# Shaping a minibinder against a DUF5348 domain-containing protein

The target is a DUF5348 domain-containing protein from Myxococcota.

Target sequence: MKNETGSLRRGIARGGEAWFLNDRSLHGGDIVELCCSGGWITGRFEHDVGTGGAPTFFFSIELGEGRVAQMSISLPEGALMRLA

Starting binder sequence: SSEEEFEAIRPFSELKVREVTLEEAKRERKPRKNRNPKTVIRLLEDIAEVEPQFEEQARKAAKELRERLQ

Predicted starting complex, target first:
Amino acid sequence: MKNETGSLRRGIARGGEAWFLNDRSLHGGDIVELCCSGGWITGRFEHDVGTGGAPTFFFSIELGEGRVAQMSISLPEGALMRLA
Amino acid sequence: SSEEEFEAIRPFSELKVREVTLEEAKRERKPRKNRNPKTVIRLLEDIAEVEPQFEEQARKAAKELRERLQ
């Protein structure tokens, strides 16, 4: 119960553009959880201003037989998330 | 309509999916693996419902996960 759910928002910090979860800035490499209709998905937050400003959420799941599905999606403002 | 305005804040404007071997995944990075496949499947189905351009890709991936993990 220590990780508060928040809404992802774009903001300004020292040095320019930043992305926030509640009052905490997120950084590339942070492990976060994304809310969806089926629960929480664990993944890695990445932000590269050179790709148009939207952060990316990388996540994966094992498929069995030594295989992994790797996936990524762009995150919009308002995505419900929490730190892992 | 309110649903269309809701879609303007879509969390899934870009979807990428690739399958790799476990060894390749370990060499590139050590991602945090999700343990409940149902949650990942539901995310893909959510994407399919709100992003028509990814519907076929997302439903195919969800179906494949259901078959391979059950």
């Amino acid at each position: 119960m220590k990780n508060e759910t928040g809404s992802l928002r774009r903001g300004i910090a020292r040095g320019g553009e930043a992305w926030f979860l509640n009052d905490r800035s997120l950084h590339g490499g942070d492990i976060v959880e994304l809310c969806c209709s089926g629960g929480w998905i664990t993944g890695r937050f990445e932000h590269d201003v050179g790709t148009g400003g939207a952060p990316t959420f990388f996540f994966s799941i094992e498929l069995g037989e030594g295989r992994v599905a790797q996936m990524s999606i762009s995150l919009p403002e308002g995505a419900l998330m929490r730190l892992a | 309509s309110s649903e269309e305005e809701f879609e303007a804040i879509r969390p899934f404007s870009e979807l990428k999916v690739r399958e790799v071997t476990l060894e390749e995944a370990k060499r590139e990075r050590k991602p945090r693996k999700n343990r409940n496949p149902k949650t990942v499947i539901r995310l893909l189905e959510d994407i399919a419902e709100v992003e028509p351009q990814f519907e076929e890709q997302a439903r195919k991936a969800a179906k494949e996960l259901r078959e391979r993990l059950q």

Every structure and every change in binding described here is computed by a model, not measured.

## The binder's loops

Round 1 puts arginine in place of Phe6, a binder loop residue with no lasting contact with the target. The substitution is predicted to be deleterious, and the starting sequence remains the working design. The variant cannot be placed on the target with confidence, so contacts offer no explanation.

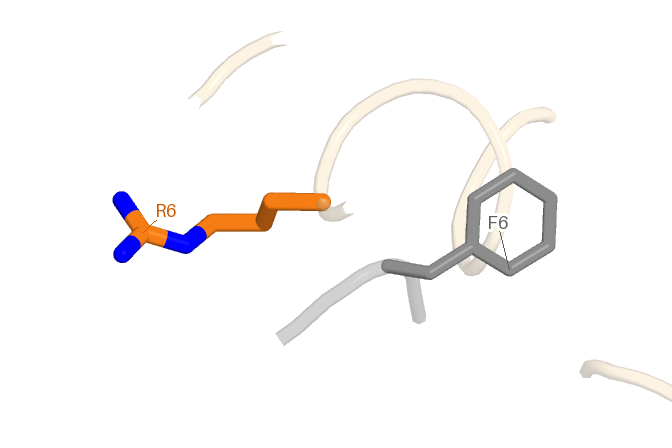
Arginine in place of binder Phe6, with the old side chain gray and the new one orange; target residues, blue in close-ups, are too distant to appear. Only one of the repeated predictions is pictured each time, with dashes for its possible hydrogen bonds; only those that persist from model to model count as bonds in the text.

Round 2 combines arginine in place of Pro11 with valine in place of Thr39. The loop proline grazes target Ser74, Leu75 and Pro76, while the threonine, in the second helix, rests on target Gly38, Gly39 and Ile41. The pair is predicted to be neutral and is not kept. Arg11 only brushes target Pro76, and Val39 retains the threonine's contacts, probably because the two side chains have similar shapes. A new salt bridge from binder Arg29 to target Glu46 brings no evident net benefit.

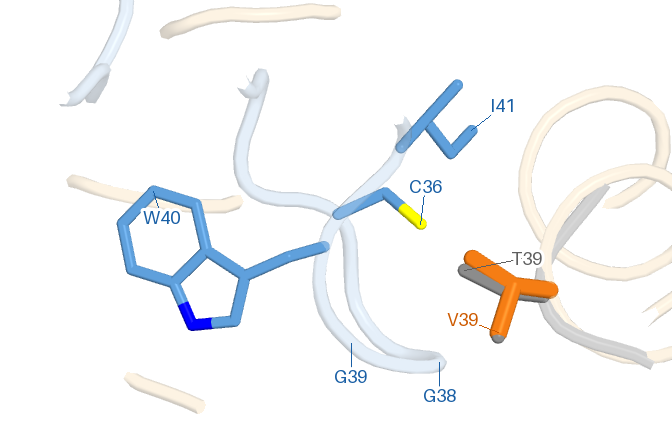
Valine in place of binder Thr39, beside target Cys36, Gly38, Gly39, Trp40 and Ile41.

Round 3 tries glycine in place of Pro31, a loop residue in faint contact with target Ser60. The variant ranks higher and becomes the working design. Gly31 lies near target Phe58, Phe59 and Ser60 but makes little contact with them. Since proline restricts the backbone and glycine frees it, the gain may come from letting the loop settle along this target strand.

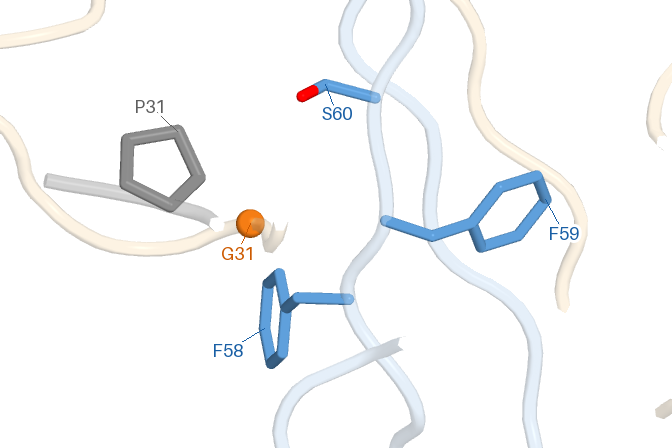
Glycine in place of binder Pro31, with target Phe58, Phe59 and Ser60.

Round 4 introduces methionine in place of both Glu19 and Asn36. Glu19, on the binder's strand, lies against target Leu63 and forms a salt bridge with target Arg67; Asn36, in a loop, skims target Ile61. The combination is predicted to be severely damaging and is dropped. No reliable bound arrangement emerges. Losing the charge pair is a plausible cause, although the effects of the two substitutions cannot be separated.

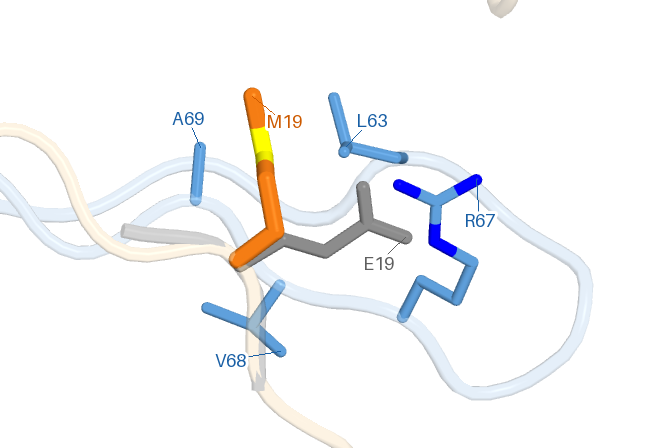
Methionine in place of binder Glu19, with target Leu63, Arg67, Val68 and Ala69.

Round 5 places phenylalanine in place of Asn34. This loop asparagine hydrogen-bonds through its side chain to the backbone of target Thr42 and Ser60, and its own backbone also pairs with that serine. The variant ranks far lower and is set aside. Its position on the target is uncertain, but a phenyl ring cannot reproduce the amide's hydrogen bonds, which probably help to fasten the loop.

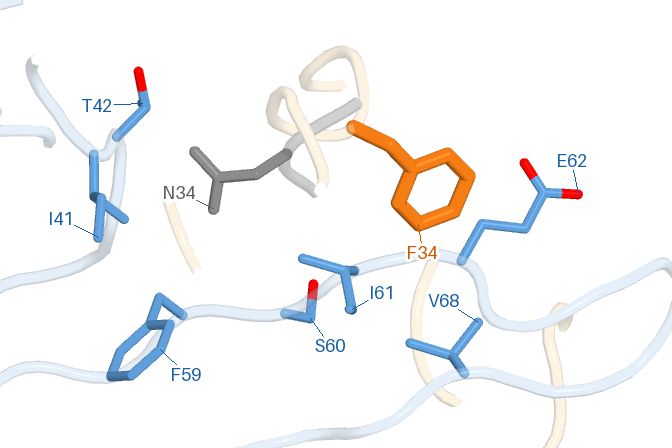
Phenylalanine in place of binder Asn34, among target residues including Ile41, Thr42, Ser60 and Ile61.

Round 6 tests isoleucine in place of Lys33, the neighbouring loop residue, which forms a salt bridge with target Glu62. The substitution is predicted to be advantageous and joins Gly31 in the working design. The binder shifts, and Ile33 nestles against target Ser60, Ile61, Glu62 and Val68. Binder Asn34 gains backbone pairing with target Glu62 and contact with target Ile61, while some contacts disappear, including that of binder Phe12 with target Ile73. A branched hydrophobic residue that favors an extended backbone seems to be worth more here than the charge pair.

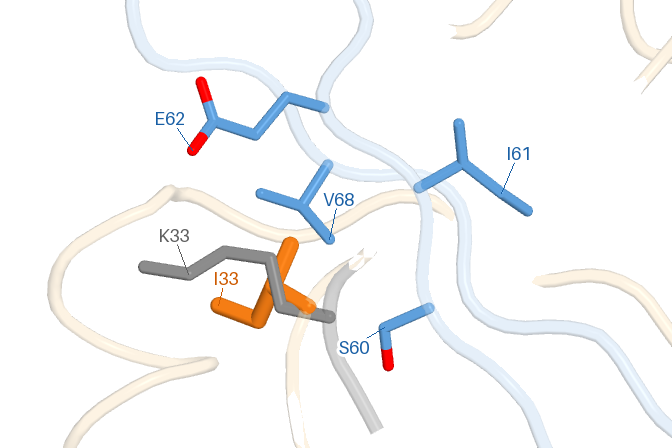
Isoleucine in place of binder Lys33, with target Ser60, Ile61, Glu62 and Val68.

## The third helix and the surroundings of target Glu62

Round 7 pairs leucine in place of Glu7 with tyrosine in place of Phe54. Glu7 sits in a loop with no steady partner on the target. In the working design, Phe54 of the third helix occupies a hydrophobic patch formed by target Leu34, Ile73, Leu75, Pro76 and Ala79. The variant underperforms badly in silico and is discarded. The binder moves, and neither new residue holds a contact with the target. The likely difficulty is the tyrosine hydroxyl, which is costly to bury among nonpolar groups.

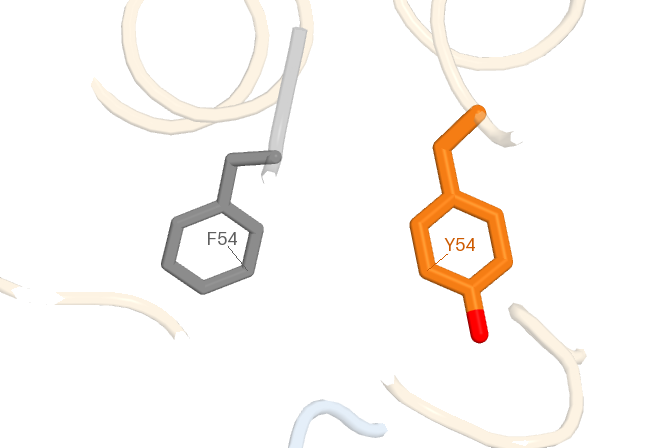
Tyrosine in place of binder Phe54, with the old binder overlaid on the new pose and no target residue near enough to draw.

Round 8 again has tyrosine in place of Phe54, the ring on that hydrophobic patch, now with aspartate in place of the non-contacting Glu7. This pair also ranks far below the working design. Once more, neither new residue engages the target. The same result with a much milder change at position 7 points toward the tyrosine, though it is never tested alone.

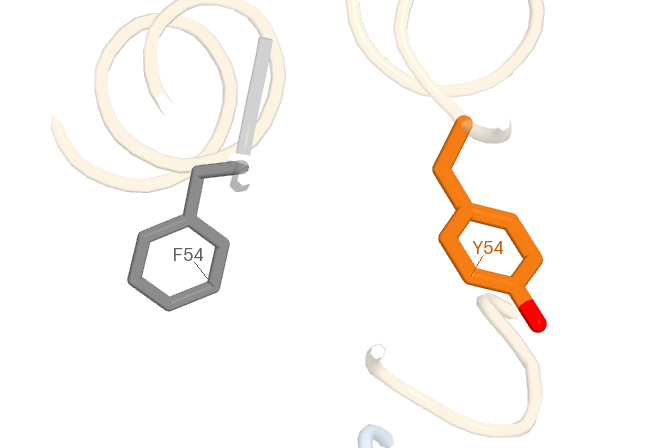
Tyrosine in place of binder Phe54 in round 8, with the old binder superimposed on the new pose and no target residue within drawing range.

Round 9 brings histidine in place of Leu22 and isoleucine in place of Val40. Leu22, in the first helix, touches target Glu62, Gly66 and Val68 and shares a backbone hydrogen bond with the glycine. Val40, in the second helix, meets target Ile41 and Ile61. The variant is inferior by the score and is not adopted. Both positions keep their partners, and His22 even adds a hydrogen bond to target Glu62. Binder Lys30 comes close to the like charge of target Arg44, but otherwise the contacts leave the decline unexplained.

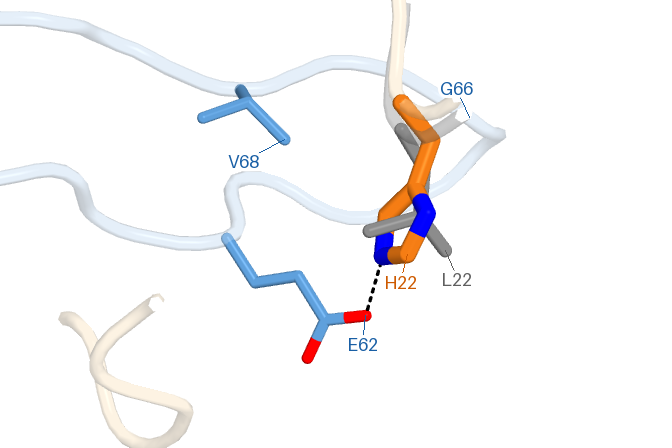
Histidine in place of binder Leu22, with target Glu62, Gly66 and Val68.

Round 10 uses glutamate in place of Lys30 together with phenylalanine in place of Asn34, both in the same loop. The lysine's backbone hydrogen-bonds to target Arg44, and the asparagine's side chain to the backbone of target Thr42 and Ser60. The pair is predicted to be strongly deleterious, so the working design stands. Glu30 forms a salt bridge with target Arg44 and hydrogen bonds with target Ser60 and Gln70. Phe34 preserves the backbone pairing with target Ser60 and Glu62 but lacks the side-chain bonds. Read alongside round 5, this suggests that new polar contacts nearby cannot make up for the asparagine.

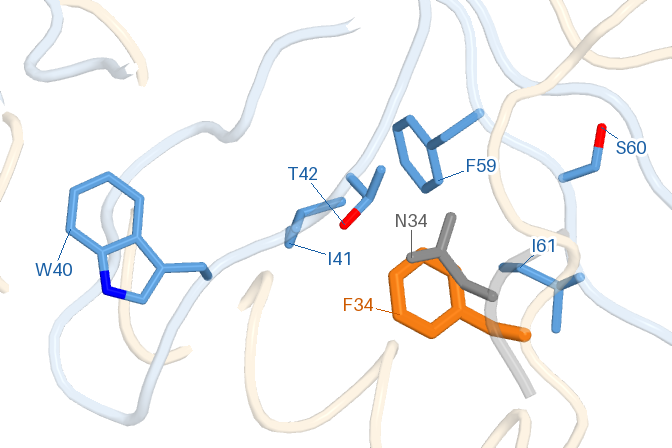
Phenylalanine in place of binder Asn34, with target Trp40 to Thr42 and Phe59 to Ile61.

Round 11 puts lysine in place of Arg68, near the end of the third helix. The arginine leans on target Leu63, and its backbone hydrogen-bonds to target Arg67. The variant ranks much lower and is rejected. Lys68 still reaches the leucine, but the hydrogen bond is gone. Positive charge alone appears insufficient; arginine's longer, flat-ended side chain may help position the end of the helix.

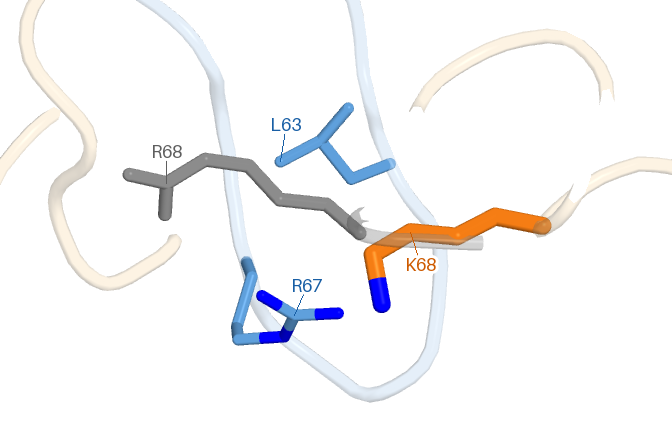
Lysine in place of binder Arg68, with the old binder laid over the new pose beside target Leu63 and Arg67.

## The second helix and the surface around target Cys36

Round 12 combines tryptophan in place of Val20 with tyrosine in place of Leu43. Val20, on the strand, pairs its backbone with target Val68 and lies against that residue and target Gln70. Leu43, in the second helix, covers target Gly39, Trp40 and Ile41. The substitutions are predicted to be highly damaging, and neither is retained. Trp20 keeps the backbone pairing and hydrogen-bonds to target Gln70, but no longer packs against target Val68. Tyr43 meets target Cys36 and Ile41. Elsewhere, binder Glu28 loses target Gln70, and binder Ala61 loses target Met71. Either aromatic residue may be too bulky for its site.

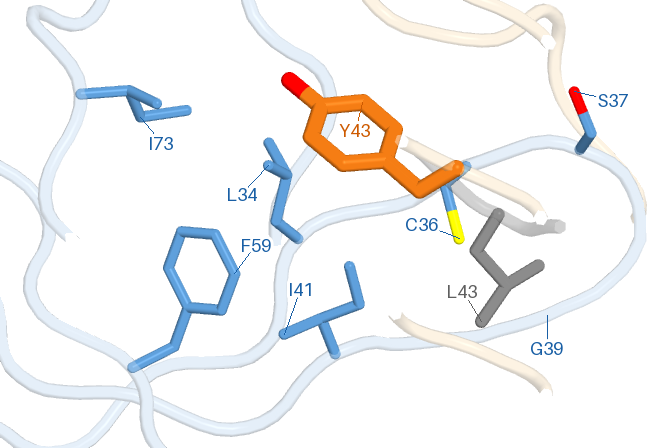
Tyrosine in place of binder Leu43, among target residues including Cys36, Gly39, Ile41 and Phe59.

Round 13 introduces isoleucine in place of Phe12 and leucine in place of Ile47. The loop phenylalanine now only grazes target Ser74, while Ile47, in the second helix, touches target Leu34 and Cys36. The variant outperforms the working design in silico, and both substitutions are carried forward. Ile12 has no persistent target contact, whereas Leu47 rests on target Cys36, as binder Leu43 now does too. Other contacts lapse, including a hydrogen bond from binder Asp46 to target Ser37, so the interface gives no clear explanation. Leucine's greater preference for helices may contribute, but neither substitution can be credited alone.

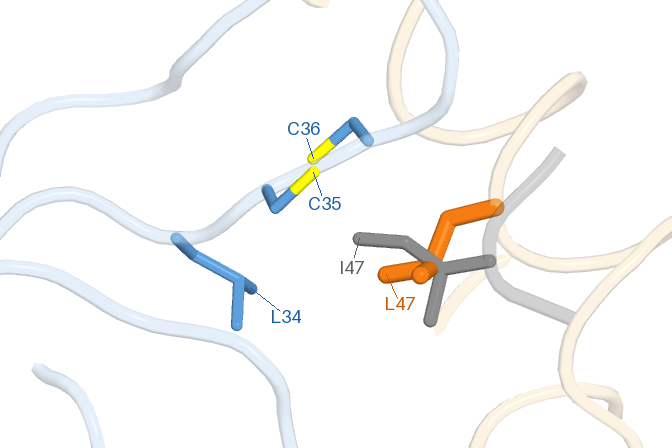
Leucine in place of binder Ile47, with target Leu34, Cys35 and Cys36.

Round 14 tries serine in place of Arg32, a loop residue salt-bridged to target Glu33, and methionine in place of Leu47, which sits on target Cys36. The pair ranks lower and is not kept. Met47 reaches target Leu34 as well as Cys36, but Ser32 merely brushes target Thr42, and binder Leu44 parts from target Phe59. The missing salt bridge may outweigh the added packing, or the flexible methionine may carry a cost of its own.

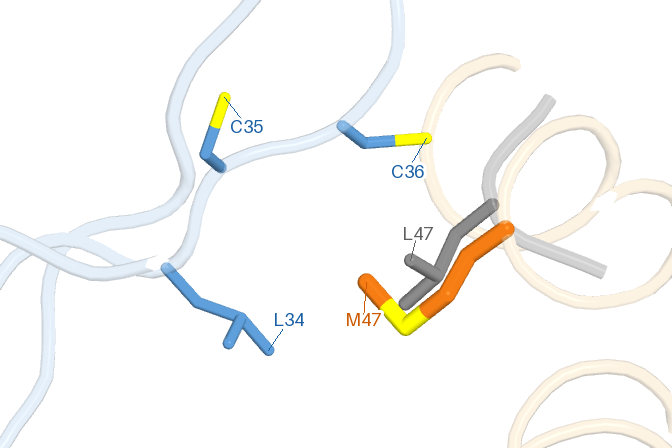
Methionine in place of binder Leu47, with target Leu34, Cys35 and Cys36.

Round 15 has phenylalanine in place of Leu43 and valine in place of Ala61. The leucine contacts target Cys36, Gly39 and Ile41, and the alanine, in the third helix, fits against target Met71. The combination is predicted to be deleterious and is dropped. Phe43 extends to target Phe59 and Ile73, while Val61 makes only glancing contacts. The binder shifts, and its Ile33 and Asn34 both lose their hold on target Glu62. Extra bulk on one or both helices seems to draw the loop out of position.

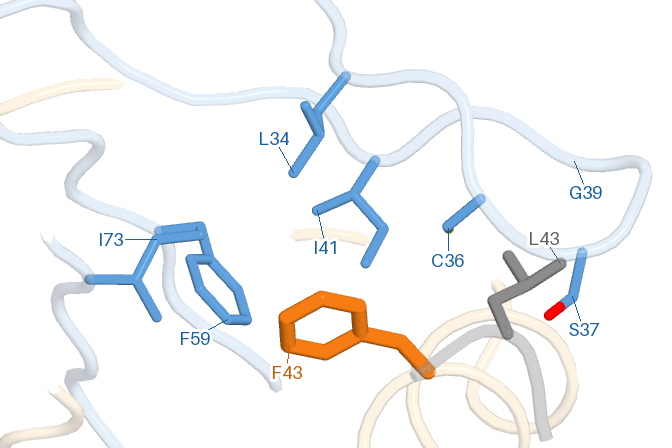
Phenylalanine in place of binder Leu43, among target residues including Cys36, Ile41, Phe59 and Ile73.

## Helix contacts near target Leu63 and Cys36

Round 16 tests glutamine in place of Arg68, the residue that lies on target Leu63 and bonds through its backbone to target Arg67. The variant underperforms in silico, and arginine stays. Gln68 keeps the leucine contact without the hydrogen bond, just as lysine does. Backbone bonds from binder Lys16 to target Ser72 and from binder Leu22 to target Gly66 also vanish, suggesting that the arginine steadies more than its immediate surroundings.

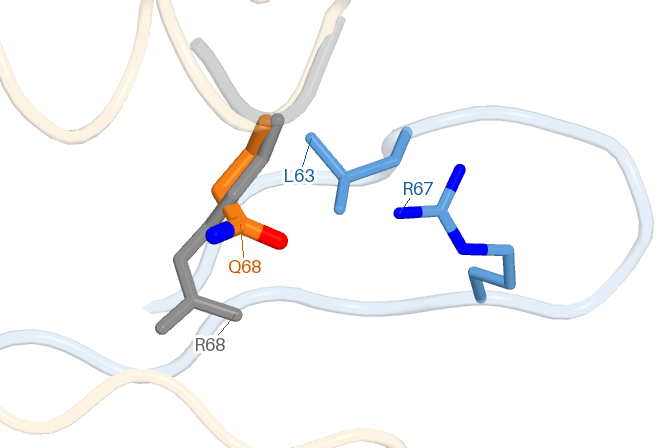
Glutamine in place of binder Arg68, with target Leu63 and Arg67.

Round 17 puts lysine in place of Pro37, which sits at the start of the second helix in light contact with target Ile61 and Glu62. The variant is far inferior by the score and is discarded. Lys37 presses against target Ile61 and Leu63, but contacts are lost between binder Val20 and target Val68, binder Phe54 and target Leu75, and binder Gln57 and target Ser74. Accommodating the long, charged side chain may disturb the fit elsewhere.

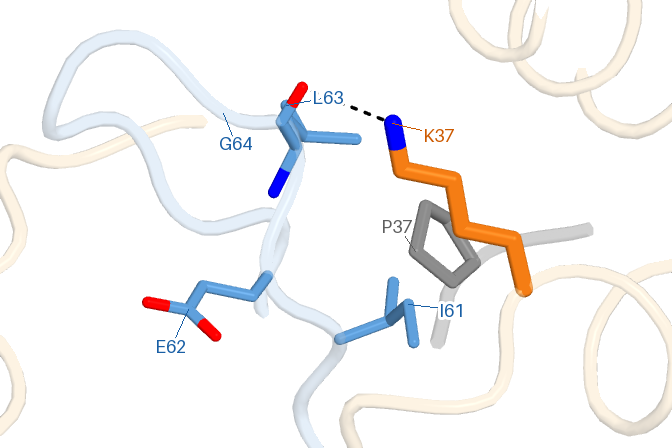
Lysine in place of binder Pro37, with target Ile61, Glu62, Leu63 and Gly64.

Round 18 tries alanine in place of the same Pro37, next to target Ile61 and Glu62. The substitution is predicted to be tolerated, with no real gain, so the working design keeps proline. Ala37 only skims those residues and target Leu63. The proline ring therefore seems dispensable, and the penalty in round 17 more likely reflects lysine's size or charge.

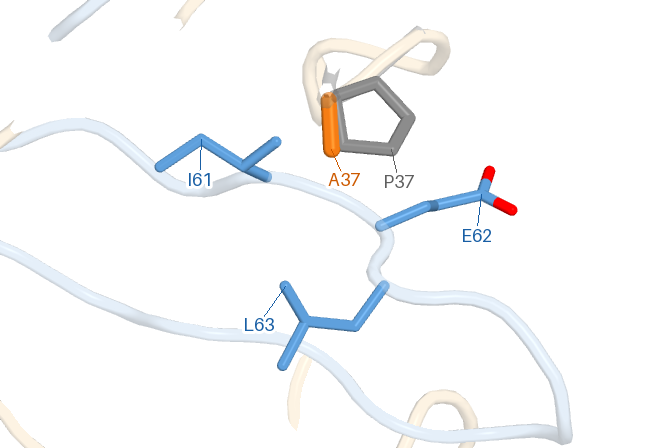
Alanine in place of binder Pro37, with target Ile61, Glu62 and Leu63.

Round 19 pairs threonine in place of Leu43 with valine in place of Asp46, both in the second helix. The leucine lies on target Cys36, Gly39 and Ile41, while the aspartate scarcely reaches target Cys36 and Ser37. The variant ranks lower and is not adopted. Thr43 keeps the leucine's partners and Val46 settles on target Cys36, so lost contacts do not account for the result. Both new residues branch at the β-carbon, which may destabilize the helix.

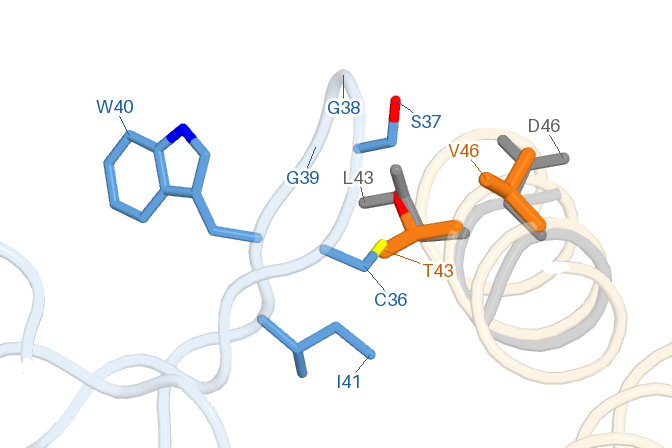
Threonine in place of binder Leu43 and valine in place of binder Asp46, with target Cys36 through Ile41.

## The interface as a whole

The best design of the series is that of round 13, which ranks far above the starting sequence. It carries isoleucine in place of Phe12, glycine in place of Pro31, isoleucine in place of Lys33 and leucine in place of Ile47.

Final binder sequence: SSEEEFEAIRPISELKVREVTLEEAKRERKGRINRNPKTVIRLLEDLAEVEPQFEEQARKAAKELRERLQ

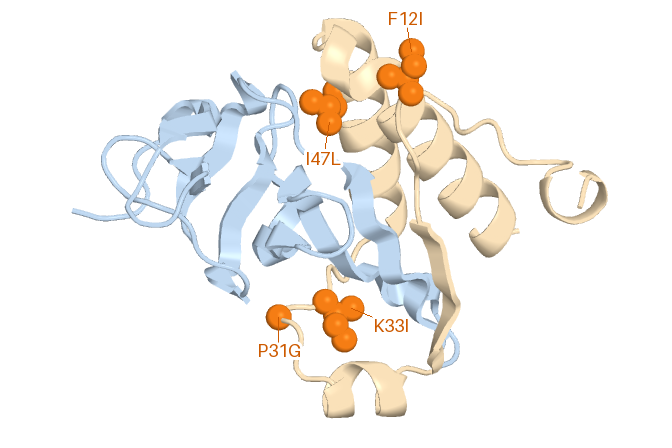
The final complex, with the target pale blue, the binder pale orange and the side chains that differ from the start as orange spheres.

The predictions favor a binder that pairs its backbone with two of the target's strands. Binder Lys16, Arg18 and Val20 pair with target Ser72, Gln70 and Val68, with a salt bridge from binder Glu19 to target Arg67 alongside. The binder's middle loop follows target Ser60 to Glu62, and here single substitutions give the clearest evidence: flexible glycine at 31, branched hydrophobic isoleucine at 33, and asparagine at 34 to hydrogen-bond to the target's backbone.

On the binder's helices, the favored design presents leucines at 43 and 47 to target Cys36, phenylalanine at 54 to the nonpolar patch around target Leu75, and a small alanine at 61 to target Met71. These preferences come from paired substitutions and are less certain. Tested individually, position 68 ranks higher with arginine than with lysine or glutamine, and position 37 accepts compact proline or alanine but not lysine.

The predictions argue against an aromatic ring at binder position 34 and, more tentatively, against a hydroxyl on the ring at 54, added bulk at 20, 43 or 61, and removal of the salt bridges at 19 and 32. A new local contact often accompanies a lower rank, so each substitution is best judged by the modelled fit of the whole interface.